# Substitutions in a minibinder against L-rhamnose mutarotase

The target is L-rhamnose mutarotase: MKRKAFLIESKPGLSEEYKKRHNPIWPELKQELKKHGVCNYSIFLHENSESLFGYFEVEDEALFEKLGESEVMQQWWGYMTEVLVCESDQSLKAKEEMLSEVFHLD

The starting binder is: SELLMQLRMPLMQQRHLLRNTGDPDFFRRQFARLNRIYNNLEARVAKDPNATDEMRELIRQLRALMERLDVIRREIDSQ

The two are predicted to dock like this:
Amino acid sequence: MKRKAFLIESKPGLSEEYKKRHNPIWPELKQELKKHGVCNYSIFLHENSESLFGYFEVEDEALFEKLGESEVMQQWWGYMTEVLVCESDQSLKAKEEMLSEVFHLD
Amino acid sequence: SELLMQLRMPLMQQRHLLRNTGDPDFFRRQFARLNRIYNNLEARVAKDPNATDEMRELIRQLRALMERLDVIRREIDSQ
């Protein structure tokens, strides 16, 4: 099991819509994430900055890497550009920063 | 390659928009975004001396879907 974390930002005033779109996520997206070995997935909101911290675990890195080729995953990323800060108006998905693990306790 | 993924990704998002025509404002915003992406990619491939047949075929597919989306957009705008 490999641990992964990321940082994204909602557009100003859109963190509530971000929450709404995840509660629930699309059933087909839930299925795709599980099929690609994603588990223990939580996203945390820092309200003052509207930053969102995601944490998840992957069972198999090679399987997880195939997620980017999933049509459902691509469609979700496009759908979420409405509420998330992107690098540009040409972006296919939100600006995402993968975070380094600095501590772990079993 | 990176450019091939950049060509395949918007195709998948275009297909999603074809199935999600019920909210006119959402459709218009996503149409505008995908059209900008398509125009940029088409120009990049057209100017790339090393463009492959696969890249040109993906552009043809992107163009065809953008044309279908544009028909829907015009219908929405005519109401």
């Amino acid at each position: 099991m490999k641990r992964k974390a990321f940082l994204i930002e909602s557009k100003p005033g859109l963190s509530e819509e971000y929450k709404k779109r995840h509660n629930p996520i699309w059933p087909e997206l839930k299925q795709e994430l599980k099929k690609h070995g994603v588990c223990n997935y939580s996203i945390f909101l820092h309200e003052n900055s509207e930053s969102l911290f995601g944490y998840f675990e992957v069972e198999d890195e090679a399987l997880f890497e195939k997620l980017g080729e999933s049509e459902v995953m691509q469609q979700w990323w496009g759908y979420m550009t409405e509420v998330l800060v992107c690098e540009s108006d040409q972006s296919l998905k939100a600006k995402e920063e993968m975070l380094s693990e600095v501590f772990h306790l079993d | 390659s990176e450019l091939l993924m950049q060509l395949r990704m918007p195709l998948m998002q275009q297909r999603h928009l074809l199935r999600n025509t019920g909210d006119p404002d959402f459709f218009r915003r996503q149409f505008a975004r995908l059209n900008r992406i398509y125009n940029n990619l088409e120009a990049r491939v057209a100017k790339d001396p090393n463009a492959t047949d696969e890249m040109r075929e993906l552009i043809r597919q992107l163009r065809a879907l953008m044309e279908r989306l544009d028909v829907i957009r015009r219908e929405i705008d005519s109401q």

All structures and outcomes here come from computation, and none has been measured in an experiment.

## I37T

Binder I37, on helix 2, rests against target Q90 and L92. What happens when it becomes threonine, which is also branched but smaller and polar?

Predicted binding is greatly reduced, and the mutant has no reliable placement on the target. A likely reason is that target L92 needs a hydrophobic partner, and threonine offers less nonpolar surface while bringing a hydroxyl that is costly to bury.

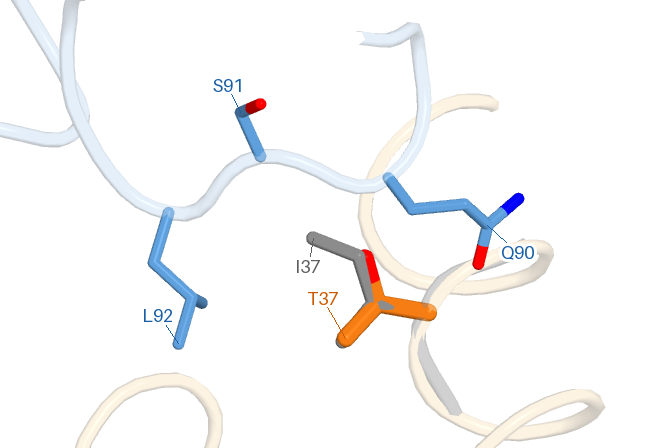
I37T is overlaid on the earlier design's pose, with the old side chain gray, the new one orange, and target Q90, S91 and L92 blue. Throughout, dashed lines are the polar contacts of just the one model drawn; the text goes by what most predictions agree on, which may be fewer bonds.

## P10W, F26V and Q30K

On binder helix 1, P10 touches target L92. On helix 2, F26 lies against target Y79 and E82, and Q30 hydrogen-bonds to that glutamate. How do tryptophan, valine and lysine fare in their places?

The mutant ranks far lower than the starting design, and its position on the target is uncertain. Valine may leave target Y79 poorly covered, whatever attraction lysine has for E82, but the three effects cannot be separated.

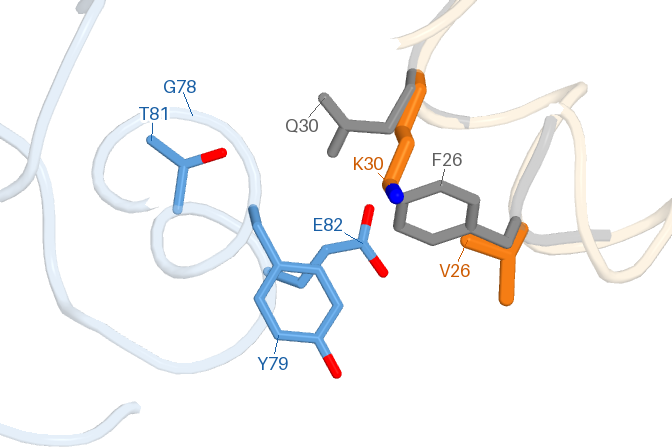
Q30K and F26V are overlaid on the earlier design's pose beside target G78, Y79, T81 and E82.

## Q6V and P10R

Binder Q6, on helix 1, only grazes target L92, while P10 sits against it. Do valine and arginine suit this corner?

This pair scores far below the starting design, with no dependable model of the complex. A long, charged arginine may be a poor neighbour for the target's leucine, though the valine could also contribute.

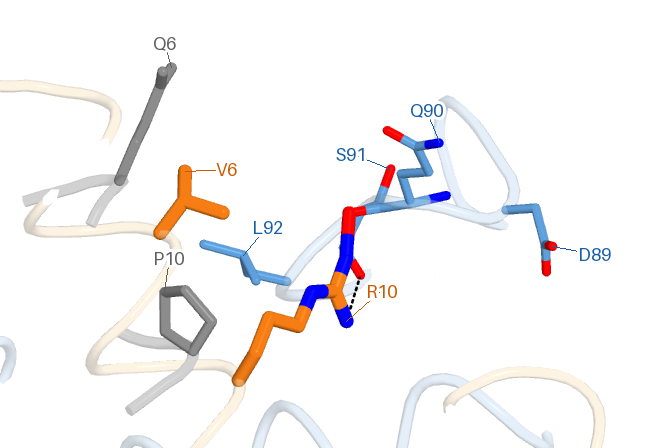
P10R and Q6V are shown with target D89, Q90, S91 and L92.

## P10A, Q13L and H16F

Along binder helix 1, P10 touches target L92, Q13 hydrogen-bonds to the backbone of target Q74 and L92, and H16 meets target W26 and Q75. What comes of using alanine, leucine and phenylalanine?

Predicted binding is improved, and all three substitutions pass into the best design so far. Binder F16 keeps the histidine's partners and adds target Y79. L13 gives up the hydrogen bonds and lies against target G78 and L92, while A10 only brushes L92. Elsewhere, binder Q30 loses its packing against target E82, and binder R36 loses its packing and salt bridge with target D89.

A phenyl ring meeting two target aromatics plausibly outweighs these losses, and alanine usually suits a helix better than proline. Neither can be credited alone.

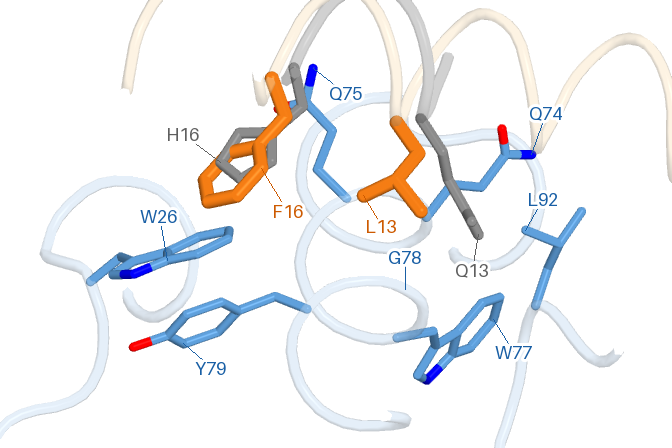
Q13L and H16F are shown with target W26, Q74, Q75, W77, G78, Y79 and L92.

## N40L

Binder N40, on helix 2, sits against target Q90. Can leucine, similar in size but nonpolar, stand in for it?

Predicted affinity decreases sharply from that of the best design so far. Leucine still touches target Q90, so the contacts do not explain the drop. The target's glutamine may prefer a neighbour with a matching amide.

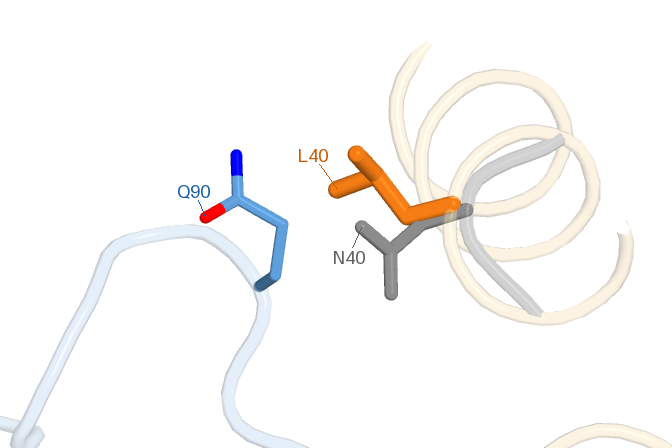
N40L is shown beside target Q90.

## R15A, F16Y and N40L

On binder helix 1, R15 forms a salt bridge with target E71, and F16 touches target W26, Q75 and Y79. What if they become alanine and tyrosine, while leucine again replaces N40 beside target Q90?

The mutant scores far below the best design so far. Binder A15 loses the salt bridge and only skims target Q75, whereas Y16 and L40 keep their predecessors' partners. Losing the charge pair may hurt, but N40L is very costly alone, so this says little about the other two.

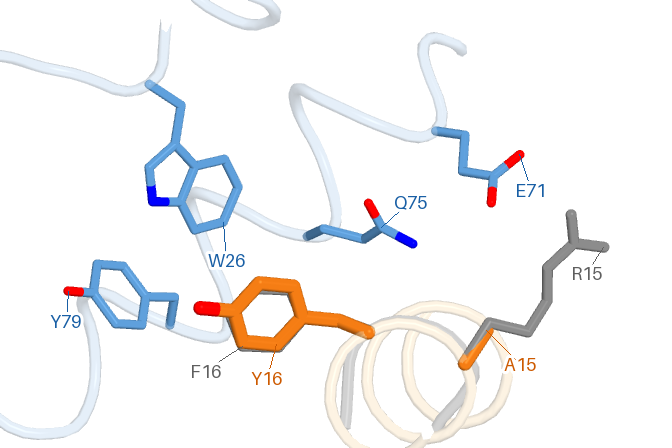
F16Y and R15A are shown with target W26, E71, Q75 and Y79.

## F16I, R33N and I37S

Binder R33, on helix 2, hydrogen-bonds to target T81 and the backbone of G78 and S91. Binder F16 meets the target's aromatic pair, W26 and Y79, and I37 covers target Q90 and L92. How does the binder respond to smaller side chains at all three positions?

It ranks far lower than the best design so far, and no convincing bound arrangement emerges. Asparagine probably cannot span the arginine's partners, while isoleucine removes a ring and serine removes hydrophobic bulk. Any of these could matter.

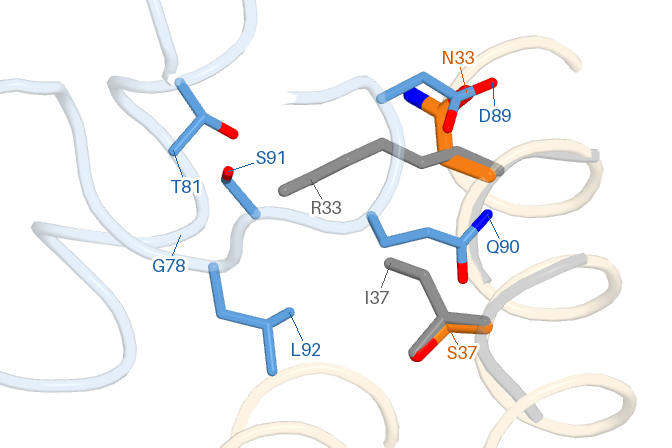
R33N and I37S are overlaid on the earlier design's pose near target G78, T81, D89, Q90, S91 and L92.

## F16G and I37M

Suppose glycine replaces binder F16, next to target W26, Q75 and Y79, and methionine replaces I37, next to target Q90 and L92. Which way does the prediction move?

Predicted binding is strongly reduced, leaving the new contacts unresolved. Glycine removes the ring and tends to loosen a helix, which makes it the likelier cause. Flexible methionine may also fit less snugly than isoleucine.

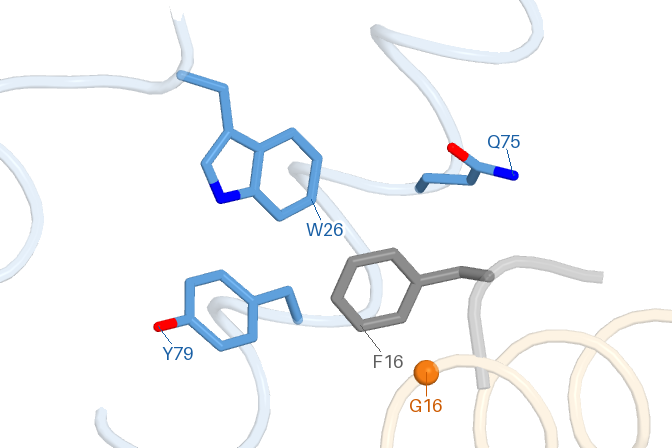
F16G is shown with target W26, Q75 and Y79.

## N40Y

Tyrosine offers both a broad ring and a hydrogen-bonding group. Does it suit the place where binder N40 meets target Q90?

This single substitution puts the mutant far below the best design so far, without a trustworthy bound structure. Taken with N40L, it suggests that the position needs a side chain that is both compact and polar.

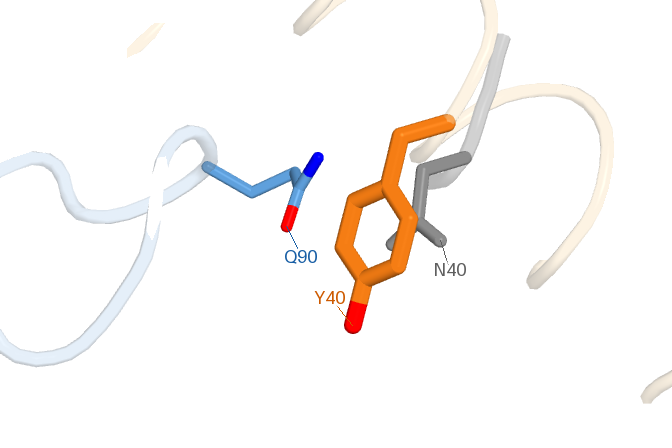
N40Y is shown beside target Q90.

## F16H and N40H

Binder F16 contacts target W26, Q75 and Y79, and N40 contacts target Q90. What does histidine do at both sites, given that position 16 starts out as one?

Predicted affinity decreases greatly, and the binder cannot be placed with confidence. Histidine may match the target's aromatics less well than phenylalanine and be too bulky at position 40, but the share of each is unknown.

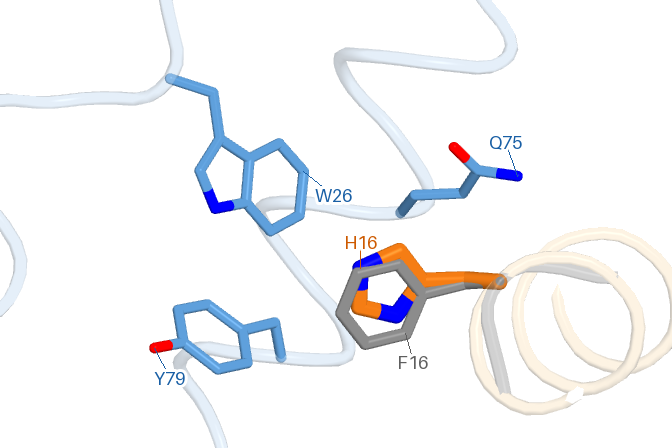
F16H is overlaid on the earlier design's pose beside target W26, Q75 and Y79.

## Q6F, M12R and R15Y

On binder helix 1, Q6 grazes target L92, M12 lies against target E71 and Q74, and R15 pairs with that same E71. What follows when arginine moves to position 12 and aromatics fill the other two?

The mutant ranks far lower than the best design so far and finds no clear seat on the target. Tyrosine cannot keep the salt bridge, and arginine at position 12 may crowd the target's helix instead of replacing that link.

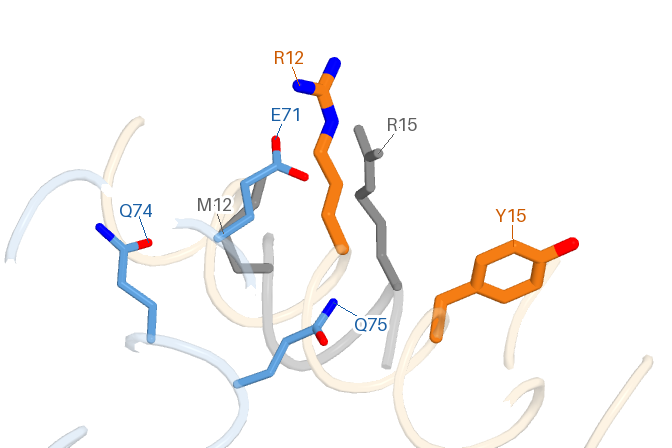
M12R and R15Y are shown with target E71, Q74 and Q75.

## L13K and R19V

Binder L13 lies over target G78 and L92, while R19, farther along helix 1, makes only glancing contact with target E71 and Q75. How do lysine and valine compare?

Predicted binding is much reduced, and the bound geometry is uncertain. Lysine would plausibly bury a charge against glycine and leucine, which cannot balance it. Valine, a modest helix former, may add to the cost.

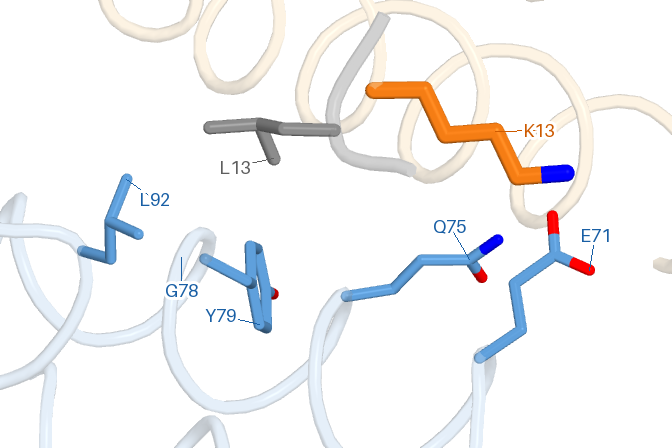
L13K is shown with target E71, Q75, G78, Y79 and L92.

## Q6R and T21P

Binder Q6 scarcely reaches target L92, and T21, in a binder loop, has no lasting contact with the target. Does it matter if they become arginine and proline?

The mutant scores far below the best design so far, with no well-defined complex. The old contacts do not account for this. Proline might distort the loop between the helices, or arginine might sit badly near the target's leucine.

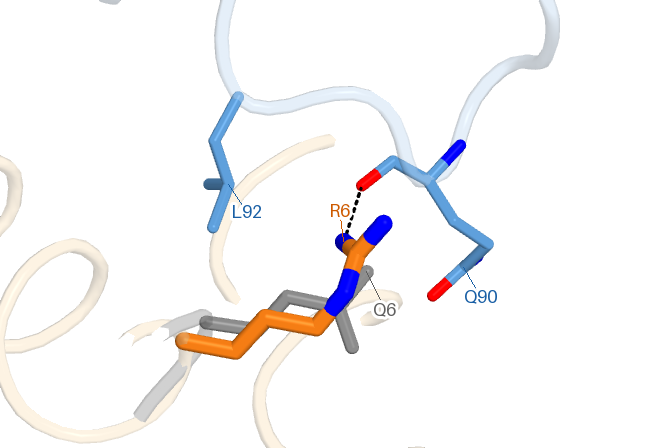
Q6R is shown with target Q90 and L92.

## M12A

Binder M12 presses against target E71 and Q74 and makes a backbone hydrogen bond to target Q75. What is the effect of trimming it to alanine?

Predicted affinity increases greatly, and M12A joins the best design so far. Binder A12 keeps the backbone hydrogen bond and sheds the methionine's packing. No added contact explains the gain, but a small side chain may let helix 1 settle more comfortably against the target's helix.

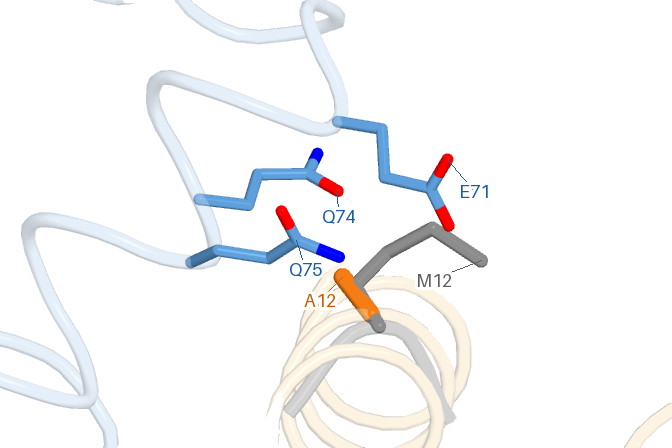
M12A is shown with target E71, Q74 and Q75.

## M9N and A12L

Binder M9, on helix 1, touches target Q74 and L92, and A12 holds its backbone bond to target Q75. What happens with a polar asparagine at the first site and a larger leucine at the second?

This mutant ranks far lower than the best design so far. Binder N9 hydrogen-bonds to target Q74 and still meets L92, while L12 packs against target E71 and Q74. Binder L13 gains contact with target Q75 and L92. However, binder R15 loses its salt bridge to target E71, and binder R29 approaches the like charge of target R21.

Renewed bulk at position 12 may shift the binder, and position 9 may miss its hydrophobic side chain.

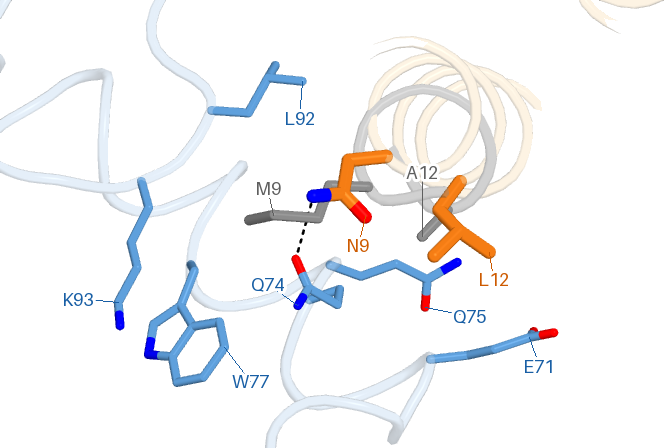
M9N and A12L are shown with target E71, Q74, Q75, W77, L92 and K93.

## F16R and N40A

Binder F16 rests on target W26, Q75 and Y79, and N40 on target Q90. How do arginine and alanine serve instead?

Predicted binding is heavily reduced. Binder R16 keeps target W26 and Q75 and forms a salt bridge with E28, but loses Y79. A40 hardly reaches target Q90, and binder R19 loses a hydrogen bond to target Q75. The new salt bridge, along with added packing by binder Q6, A12 and L13, apparently cannot repay these losses.

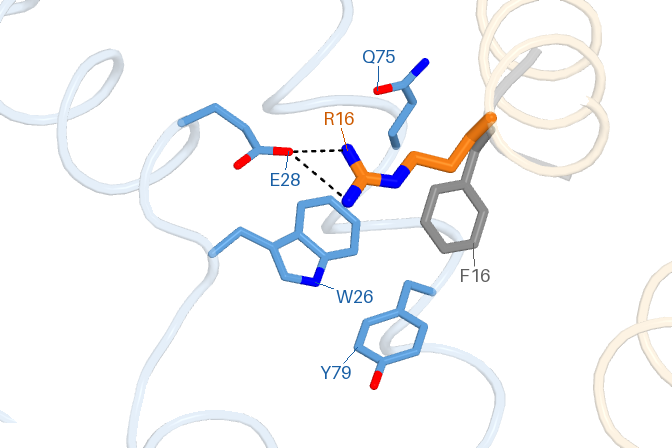
F16R is shown with target W26, E28, Q75 and Y79.

## M9I and L13Q

In the best design so far, M9 touches target Q74 and L92, and L13 rests on target G78. What comes of a branched isoleucine at position 9 and a return to glutamine at 13?

The mutant ranks higher, and both substitutions are kept. Binder I9 adds target W77 to the methionine's partners. Q13 stays against target G78 and again hydrogen-bonds to the backbone of Q74 and L92. Binder Q6, A12 and Q30 also gain packing against target L92, E71 and E82, respectively.

Fuller hydrophobic contact and satisfied backbone groups probably both help, although neither substitution is tested alone.

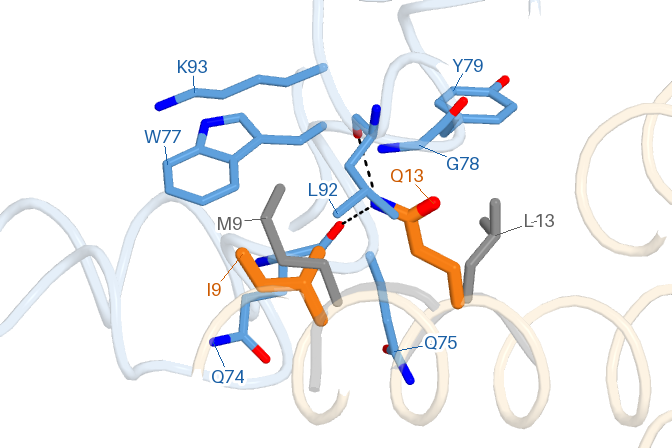
L13Q and M9I are shown with target Q74, Q75, W77, G78, Y79, L92 and K93.

## M9I, P10A, M12A and H16F together

The best design overall carries these four substitutions and ranks far higher than the start, with a confidently predicted interface.

Its sequence is: SELLMQLRIALAQQRFLLRNTGDPDFFRRQFARLNRIYNNLEARVAKDPNATDEMRELIRQLRALMERLDVIRREIDSQ

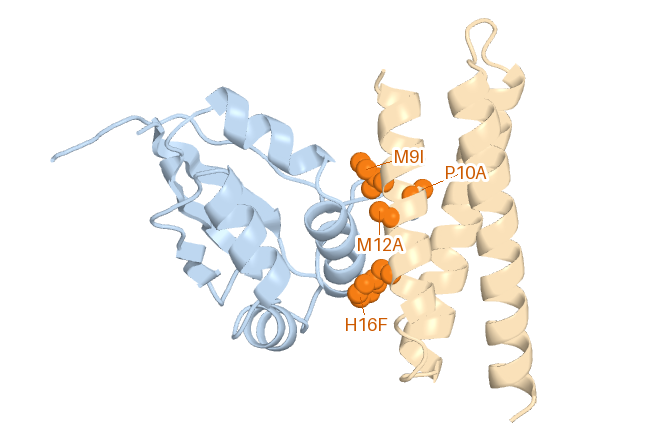
The whole complex is shown with the target pale blue, the binder pale orange, and side chains that differ from the start as orange spheres.

What, then, does this target want from a binder? On helix 1, the predictions favor a hydrophobic isoleucine at position 9 against target W77 and L92, a small alanine at 12, and phenylalanine at 16 against target W26 and Y79. Glutamine at 13 bonds to the target's backbone, and arginine at 15 pairs with target E71. Of these preferences, only alanine at 12 rests on an isolated substitution.

On helix 2, they favor hydrophobic isoleucine at 37 beside target L92 and compact, polar asparagine at 40, which hydrogen-bonds to target Q90 in the final model. Single substitutions support both. The favored design also keeps binder F26 against target Y79, R29 and Q30 at target E82, R33 at target T81 and S91, and R36 at target D89, though their separate contributions are untested.

The predictions argue against bulk at binder position 12, a small polar residue at 37, and leucine or tyrosine at 40. With less certainty, they also disfavor a charge at 13 and replacing the phenylalanine at 16, even for a new salt bridge.